Target, an archaeal hemerythrin-like domain-containing protein (possibly a single domain of it): MPGPLRSLVFVHTALRNELNDLTNLAHAAAKGEDDIETLKERFDWATYALHYHAAGEDAALFPAVEAKHPGVAMTFDDDHQTDDALVAEMKQLLEADNAQDNLGRIARLADQLADRASLHMDKEERLLVPFVEEHFSMEEQGAILGGMMQAFPPEFMLKGVPWIFSHLDETLRISYATVLKGAMPAEPFAMHMSNVEKQLGPNEWAPIAAAIA

Starting design, a 93-residue minibinder: MSFFGLDEDEVEEAVNEFLSMDIDELAEVAEDIDPADMEELIENLDVSDDDREDARERYQDWKDSGAGSLRYLQELLRALRRALRRRRRRRRR

This is the structural model for those sequences.
């Protein structure tokens, strides 16, 4: 039976797209077809979003799994540590005085990060989430999701929600809005939806508005 | 808000400022951007034909959204910034 942790698909879709865009931009910059300042800007957001998404899992999901079923979450936690090391190397190269000379290497590291993060998220969706659905009650699963959200700084929620919507197709947008409506009080929900409306514009907002009325 | 009378350096500064705004701030500024003024700006900037065409495509996406989508406006602004940075590099060497 599908549970609340299936909602990971929304942020995972946004992260897959963002990391793909990052690697494309890094390769373009290495060819002189785009600029390093745009790459730095996109890198900063992509890795901020990746970090806090992972922090929620580290704070709530993996500990709950490990407490009940030791050893199950370890490989997922190892993925986070490896990806953190890739991010740190990319950051150092981008901040160096000679960053322009390192764009080829930065692009190859971006490829590795995108591939590794995509595989990691695939494993979470295909293996970890179904495992949690089989071994945890719906109430326990809701508590895990709530714990993940509690670990996010307000800025990540404020910027992240419109960002996620911008990466989703219409079907997923309606699903995400429905989940958010059920997951938070009316006032913060309305505030986030106001930002989504502004981000998407009236044409793309209208089907969402109709679905959550 | 109007881009009328701004040179390319002033346009780049304005674009950088807009791209630094949060959603609420950008939404307020965006209400004052006349699409016709934006189109005239794109056609008159001293940028390459390729960069102008890129900006035209992003402008059309934004216009088709009813000029109300900040996502499409930001993509247009990024295309303008890219074009203006390339122009500046050509002039400096």
């Amino acid at each position: 039976m599908p549970g609340p942790l299936r909602s990971l698909v929304f942020v995972h879709t946004a992260l897959r797209n963002e990391l793909n865009d990052l690697t494309n931009l890094a390769h373009a910059a290495a060819k002189g077809e785009d600029d390093i300042e745009t790459l730095k800007e996109r890198f900063d957001w992509a890795t901020y979003a990746l970090h806090y998404h992972a922090a929620g899992e580290d704070a709530a999901l993996f500990p709950a799994v490990e407490a009940k079923h030791p050893g199950v979450a370890m490989t997922f936690d190892d993925d986070h540590q490896t990806d953190d090391a890739l991010v740190a190397e990319m950051k150092q190269l981008l901040e160096a005085d000679n960053a322009q000379d390192n764009l080829g290497r930065i692009a190859r590291l971006a490829d590795q990060l995108a591939d590794r993060a995509s595989l990691h998220m695939d494993k979470e969706e295909r293996l970890l989430v179904p495992f949690v659905e089989e071994h945890f009650s719906m109430e326990e699963q809701g508590a895990i999701l709530g714990g993940m959200m509690q670990a996010f700084p307000p800025e990540f929620m404020l910027k992240g929600v419109p960002w996620i919507f911008s990466h989703l197709d219409e079907t997923l947008r309606i699903s995400y809005a429905t989940v958010l409506k059920g997951a938070m009080p009316a006032e913060p929900f309305a505030m986030h939806m106001s930002n989504v409306e502004k981000q998407l514009g009236p044409n793309e907002w209208a089907p969402i508005a109709a679905a959550i009325a | 808000m109007s881009f009328f009378g701004l040179d390319e350096d002033e346009v780049e500064e304005a674009v950088n400022e807009f791209l630094s705004m949060d959603i609420d701030e950008l939404a307020e500024v965006a209400e004052d951007i006349d699409p016709a003024d934006m189109e005239e700006l794109i056609e008159n900037l001293d940028v390459s034909d390729d960069d102008r065409e890129d900006a035209r495509e992003r402008y059309q996406d934004w216009k088709d959204s009813g000029a109300g989508s900040l996502r499409y406006l930001q993509e247009l602004l990024r295309a303008l910034r890219r074009a203006l940075r390339r122009r500046r590099r050509r002039r400096r060497r």

The target site included an acidic patch, running from the loop at G32–D35 into helical E37, T38 and E41. The rest was mostly helical and comprised P162, S166, R173, N195 and the stretch from K198 to E204. The binder met these surfaces through helices 2, 4 and 5 and the loop before helix 5. All structures and binding outcomes here came from prediction, and none was measured. Each variant was built on, and compared with, the best design so far, called the incumbent.

## Variant 1: R71H and R81Y

Both replacements fell in helix 5. Binder R71 lay against target S166 and Q199, shared a backbone hydrogen bond with Q199, and formed a salt bridge with E204, close to the like-charged R173. Binder R81 paired with target E41.

According to the structural model, the pair greatly decreased binding. The variant could not be placed reliably on the target. Losing salt bridges in both parts of the site may have been responsible, but the replacements' effects could not be separated.

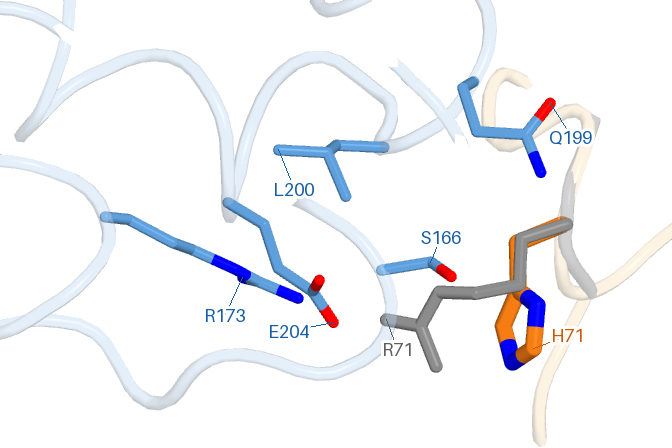
R71H overlaid on the earlier pose, with the old side chain gray, the new one orange, and target S166, R173, Q199 and E204 blue. Each close-up shows one of several predicted models, with close polar atoms joined by dashes; the text counts only contacts that most of the models share.

## Variant 2: S65D

Binder S65, in helix 4, only grazed target P202 and N203. Applied to this binder, S65D was predicted to be beneficial, and the variant became the incumbent.

D65 hydrogen-bonded to target N203, probably because a carboxylate reaches farther than a serine hydroxyl and is a good acceptor. Salt bridges also appeared from binder R85 to target E41 and from binder R89 to target D35, so the gain may not have been wholly local.

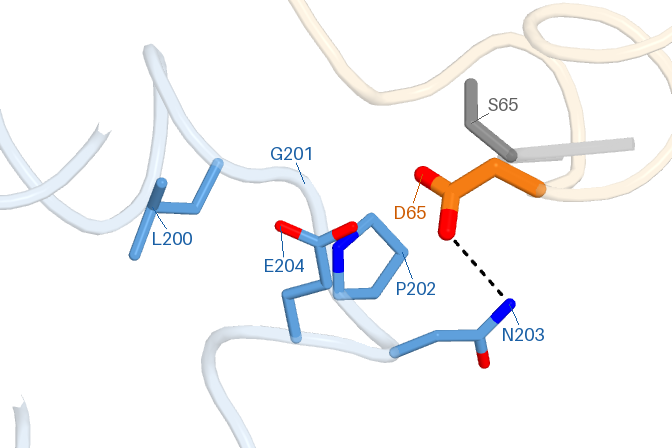
S65D beside target P202, N203 and E204.

## Variant 3: Q74R

In the incumbent, Q74 of helix 5 hydrogen-bonded to target Q199. With Q74R, the binder appeared in the model to bind more tightly, and the replacement was kept.

R74 retained that bond, while the recently gained salt bridges of binder R85 and R89 disappeared. A longer, positive donor may suit this largely acidic site, but the contacts did not explain the gain.

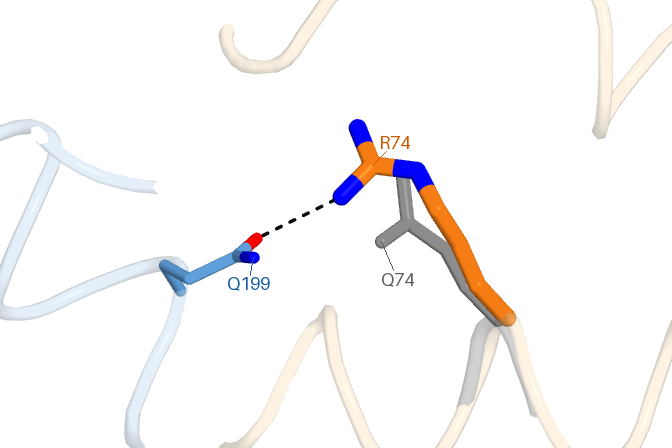
Q74R beside target Q199.

## Variant 4: S69L and L70D

The binder's loop residue S69 hydrogen-bonded to the backbone of target Q199 and L200. Its neighbour L70 rested against target K198 and made backbone hydrogen bonds with K198 and Q199. Predicted affinity for this pair was severely compromised, and the incumbent stood.

No dependable binding arrangement emerged. Leucine lacks serine's hydroxyl, and aspartate puts a charge where a nonpolar side chain had been, so either could have disrupted this close approach of the backbones.

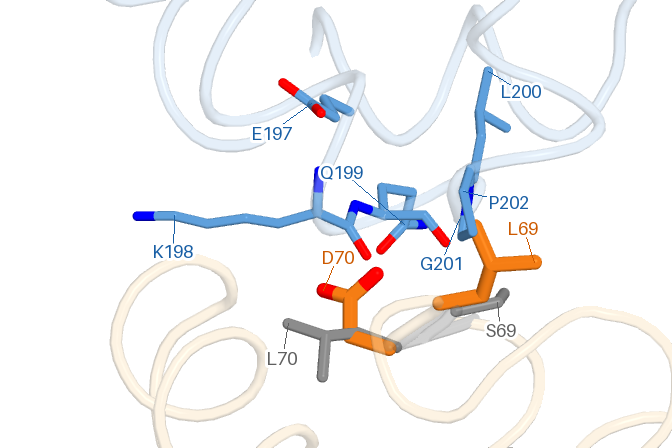
S69L and L70D overlaid on the earlier pose, near target K198, Q199 and L200.

## Variant 5: A27S and Y72R

Binder A27, in helix 2, touched target K198, while Y72, in helix 5, hydrogen-bonded to target E204. According to the model, the pair increased binding, and both were carried forward.

S27 still touched K198, and R72 formed a salt bridge with E204. Turning a neutral hydrogen bond into a charge pair was a plausible reason, although neither replacement was tested alone.

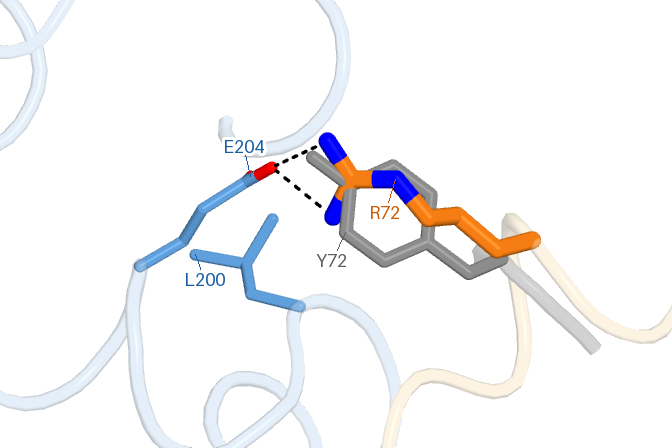
Y72R beside target L200 and E204.

## Variant 6: E28D

Binder E28, in helix 2, had no lasting contact with the target. E28D was predicted to be about neutral for binding and was not adopted. The shorter side chain kept the charge and likewise found no partner.

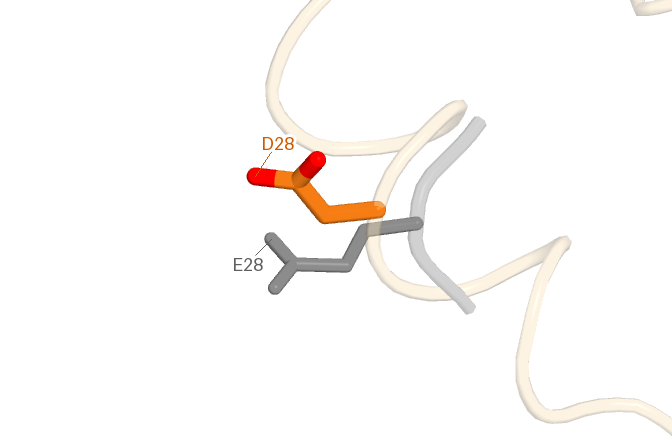
E28D, with no target residue close enough to draw.

## Variant 7: I23F and R85K

Binder I23, in helix 2, nestled against target P162, N195 and K198. Binder R85, in helix 5, lay along target D35 and E37, forming a salt bridge with D35. With these replacements, the modelled binder appeared to bind less tightly, and both were dropped.

F23 kept P162 but exchanged N195 and K198 for Q199. K85 left D35 to pair with E37, and binder R72 gained a hydrogen bond to the backbone of target L200. A poorer fit of the ring, the loss of the D35 contact, or both could account for the decline.

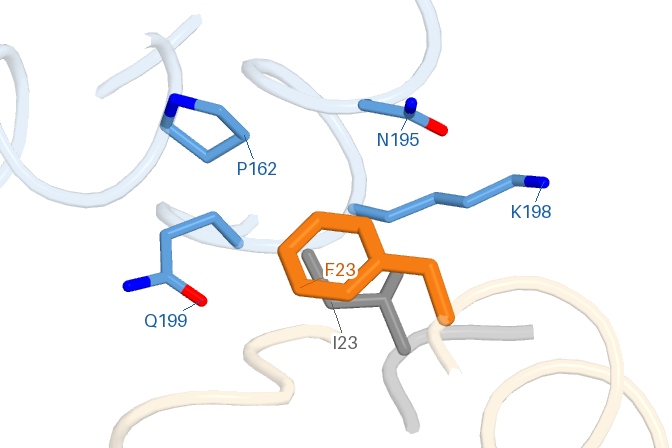
I23F among target P162, N195, K198 and Q199.

## Variant 8: F18M

Binder F18, in helix 1, did not consistently touch the target. Predicted affinity for F18M was essentially unaltered, and the incumbent remained. Methionine also stayed off the interface, which probably explained the indifference.

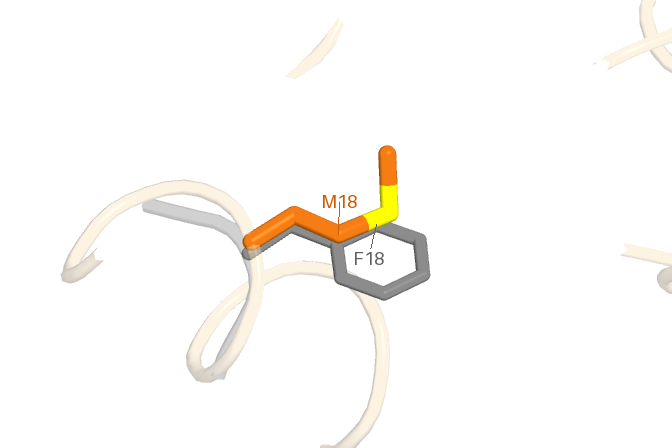
F18M, with no target residue near enough to show.

## Variant 9: N16S and L80I

Neither N16, in binder helix 1, nor L80, in helix 5, held a persistent target contact. The structural model indicated that the pair increased binding, and this variant became the incumbent.

Neither new residue engaged the target, and binder S27 lost its contact with target K198. The contacts left the improvement unexplained; an indirect effect on the binder's helices was one possibility.

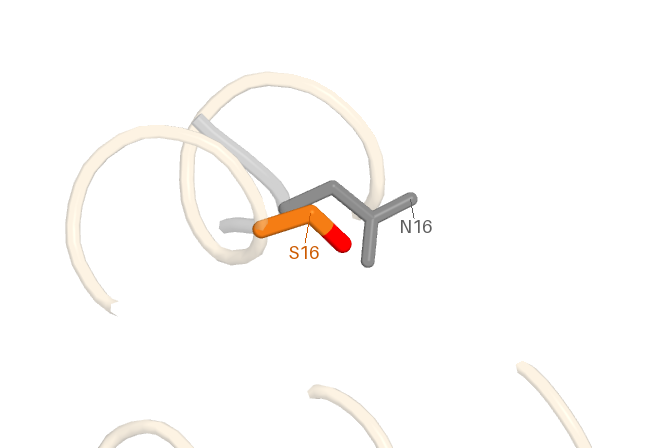
N16S, with no target residue within drawing range.

## Variant 10: R71Q

Binder R71 still touched target S166 and Q199 and paired with E204, near R173. Applied alone, R71Q was predicted to be roughly neutral, so arginine stayed.

Q71 preserved the packing and the backbone bond to Q199, losing both the salt bridge and the like-charge encounter with R173. The lost attraction and relieved repulsion may have cancelled, particularly with binder R72 also engaging E204.

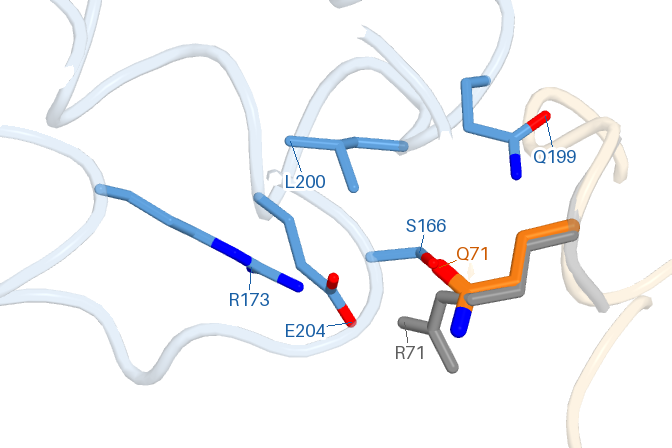
R71Q among target S166, R173, Q199 and E204.

## Variant 11: S69Q and R72W

Binder S69 bonded to the target backbone at Q199 and L200, and binder R72 paired with target E204. With both replaced, the binder was predicted to bind far less tightly, and the variant was discarded.

Its position on the target was too uncertain to assign contacts. Glutamine may have been too long for serine's place, and tryptophan could not supply a salt bridge.

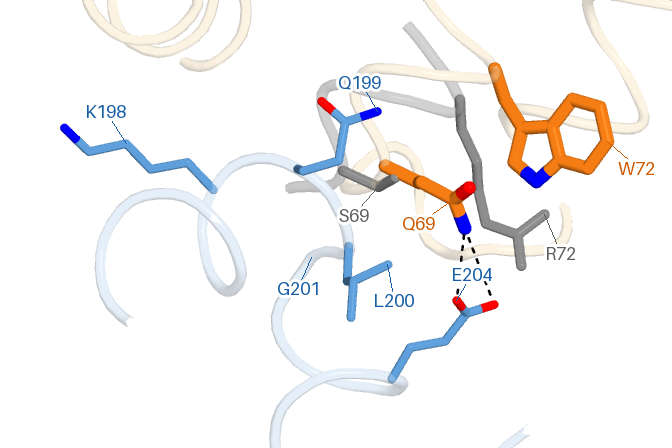
S69Q and R72W near target Q199, L200 and E204.

## Variant 12: E28D and E53A

Binder E28 and E53, in helices 2 and 4, both lacked a stable target partner. Computed affinity for the pair was about unchanged, and neither was kept. The new residues gained no partners either, suggesting that the charge at 53 mattered little to the interface.

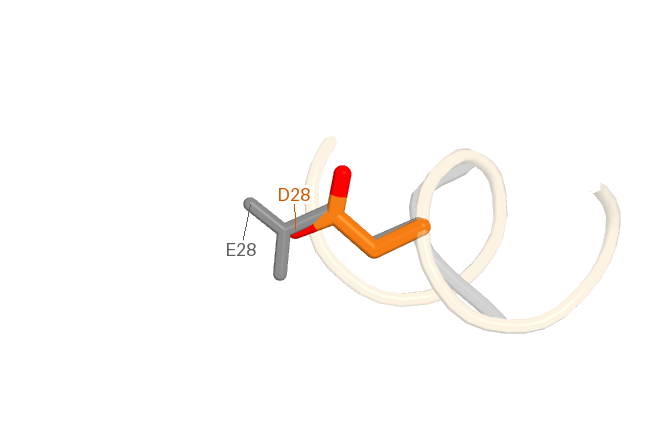
E28D, with no target residue near enough to appear.

## Variant 13: R71Y and R85E

Binder R71 contacted target S166, Q199 and E204. Binder R85 formed a salt bridge with target D35 and a hydrogen bond with T38. According to the model, replacing both sharply decreased binding, and the incumbent stood.

Y71 kept the packing and backbone bond but lost the salt bridge. E85 still touched D35 but lost the polar bonds, while binder S69 gained packing against target L200. Because Q71 had tolerated a similar loss, placing a negative charge against the acidic patch was the likelier cause, though tyrosine's bulk could not be excluded.

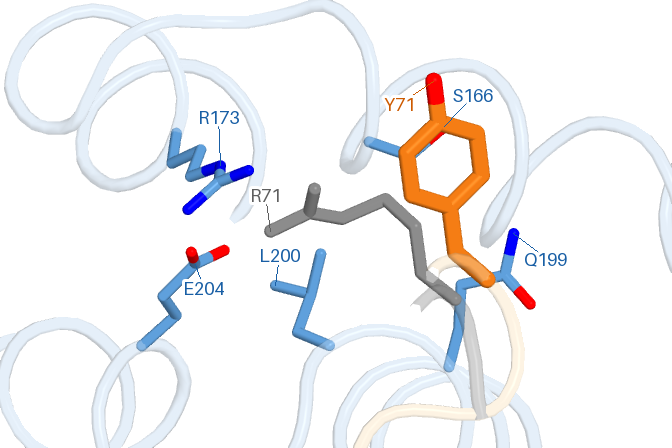
R71Y among target S166, R173, Q199 and E204.

## Variant 14: S69Q and R71Q

Binder S69 held the backbone of target Q199 and L200, beside R71 and its contacts with target S166, Q199 and E204. The pair was predicted to be highly detrimental to binding and was not retained.

Both glutamines only brushed the target, and binder D65 lost its hold on target N203. Since R71Q alone had been about neutral on the same incumbent, S69Q was implicated, at least in this combination. The longer side chain probably displaced the loop from the target backbone.

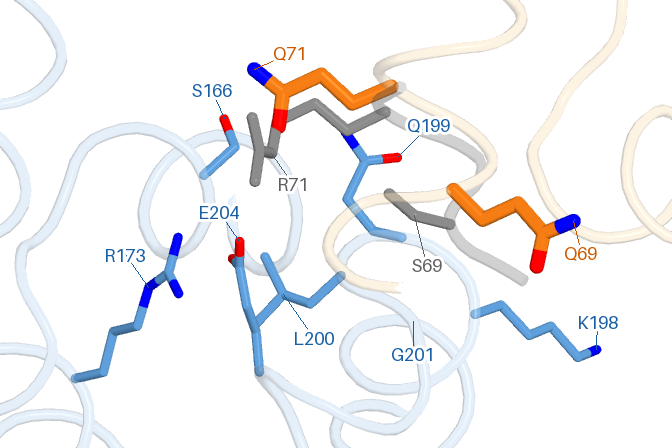
S69Q and R71Q near target S166, Q199, L200 and G201.

## Variant 15: E28D

Binder E28 remained without a regular target contact. With E28D, the modelled binder appeared to bind about as tightly, and the incumbent was retained. D28 again stayed clear of the interface.

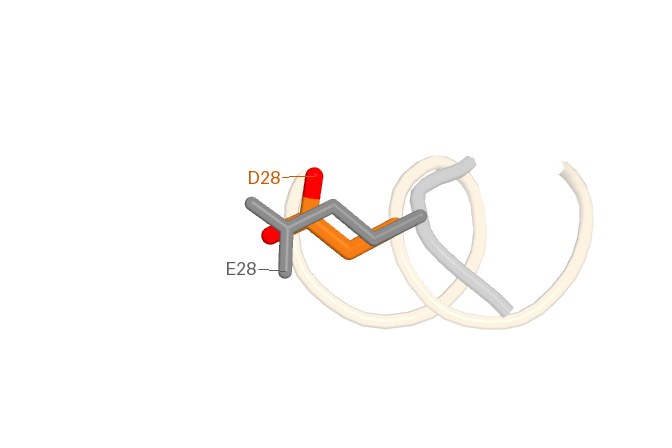
E28D, with no target residue close enough to include.

## The final design

The best design was variant 9, carrying N16S, A27S, S65D, Y72R, Q74R and L80I. It was predicted to bind far better than the start, with a confidently modelled interface.

Final sequence: MSFFGLDEDEVEEAVSEFLSMDIDELSEVAEDIDPADMEELIENLDVSDDDREDARERYQDWKDDGAGSLRRLRELLRAIRRALRRRRRRRRR

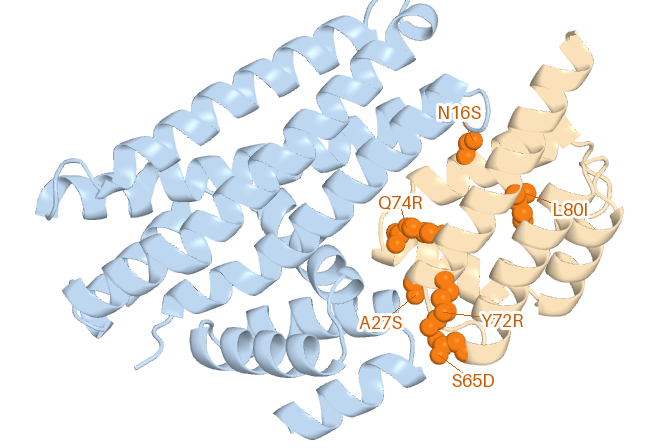
The final complex, with the target pale blue, the binder pale orange, and side chains that differ from the start as orange spheres.

## What the predictions favored

The predictions favored a close fit along target K198–L200, with a small hydrogen-bonding serine at binder position 69 and leucine retained at 70. Nearby, they favored aspartate at 65 for target N203, arginine at 74 for Q199 and, less certainly, arginine at 72 for E204. Binder position 71 accepted arginine or glutamine. Helix 2 contributed the branched, nonpolar I23 against target P162, N195 and K198, and the acidic D24, never varied, opposite K198.

At the acidic patch, the best design kept binder R81 for target E41, R85 for D35 and T38, and the untested R86 for the backbone of E33. The predictions argued most clearly against enlarging binder S69. On the weaker evidence of paired replacements, they also discouraged an acid at 70 or 85, lysine at 85, and aromatic rings at 23, 71, 72 or 81.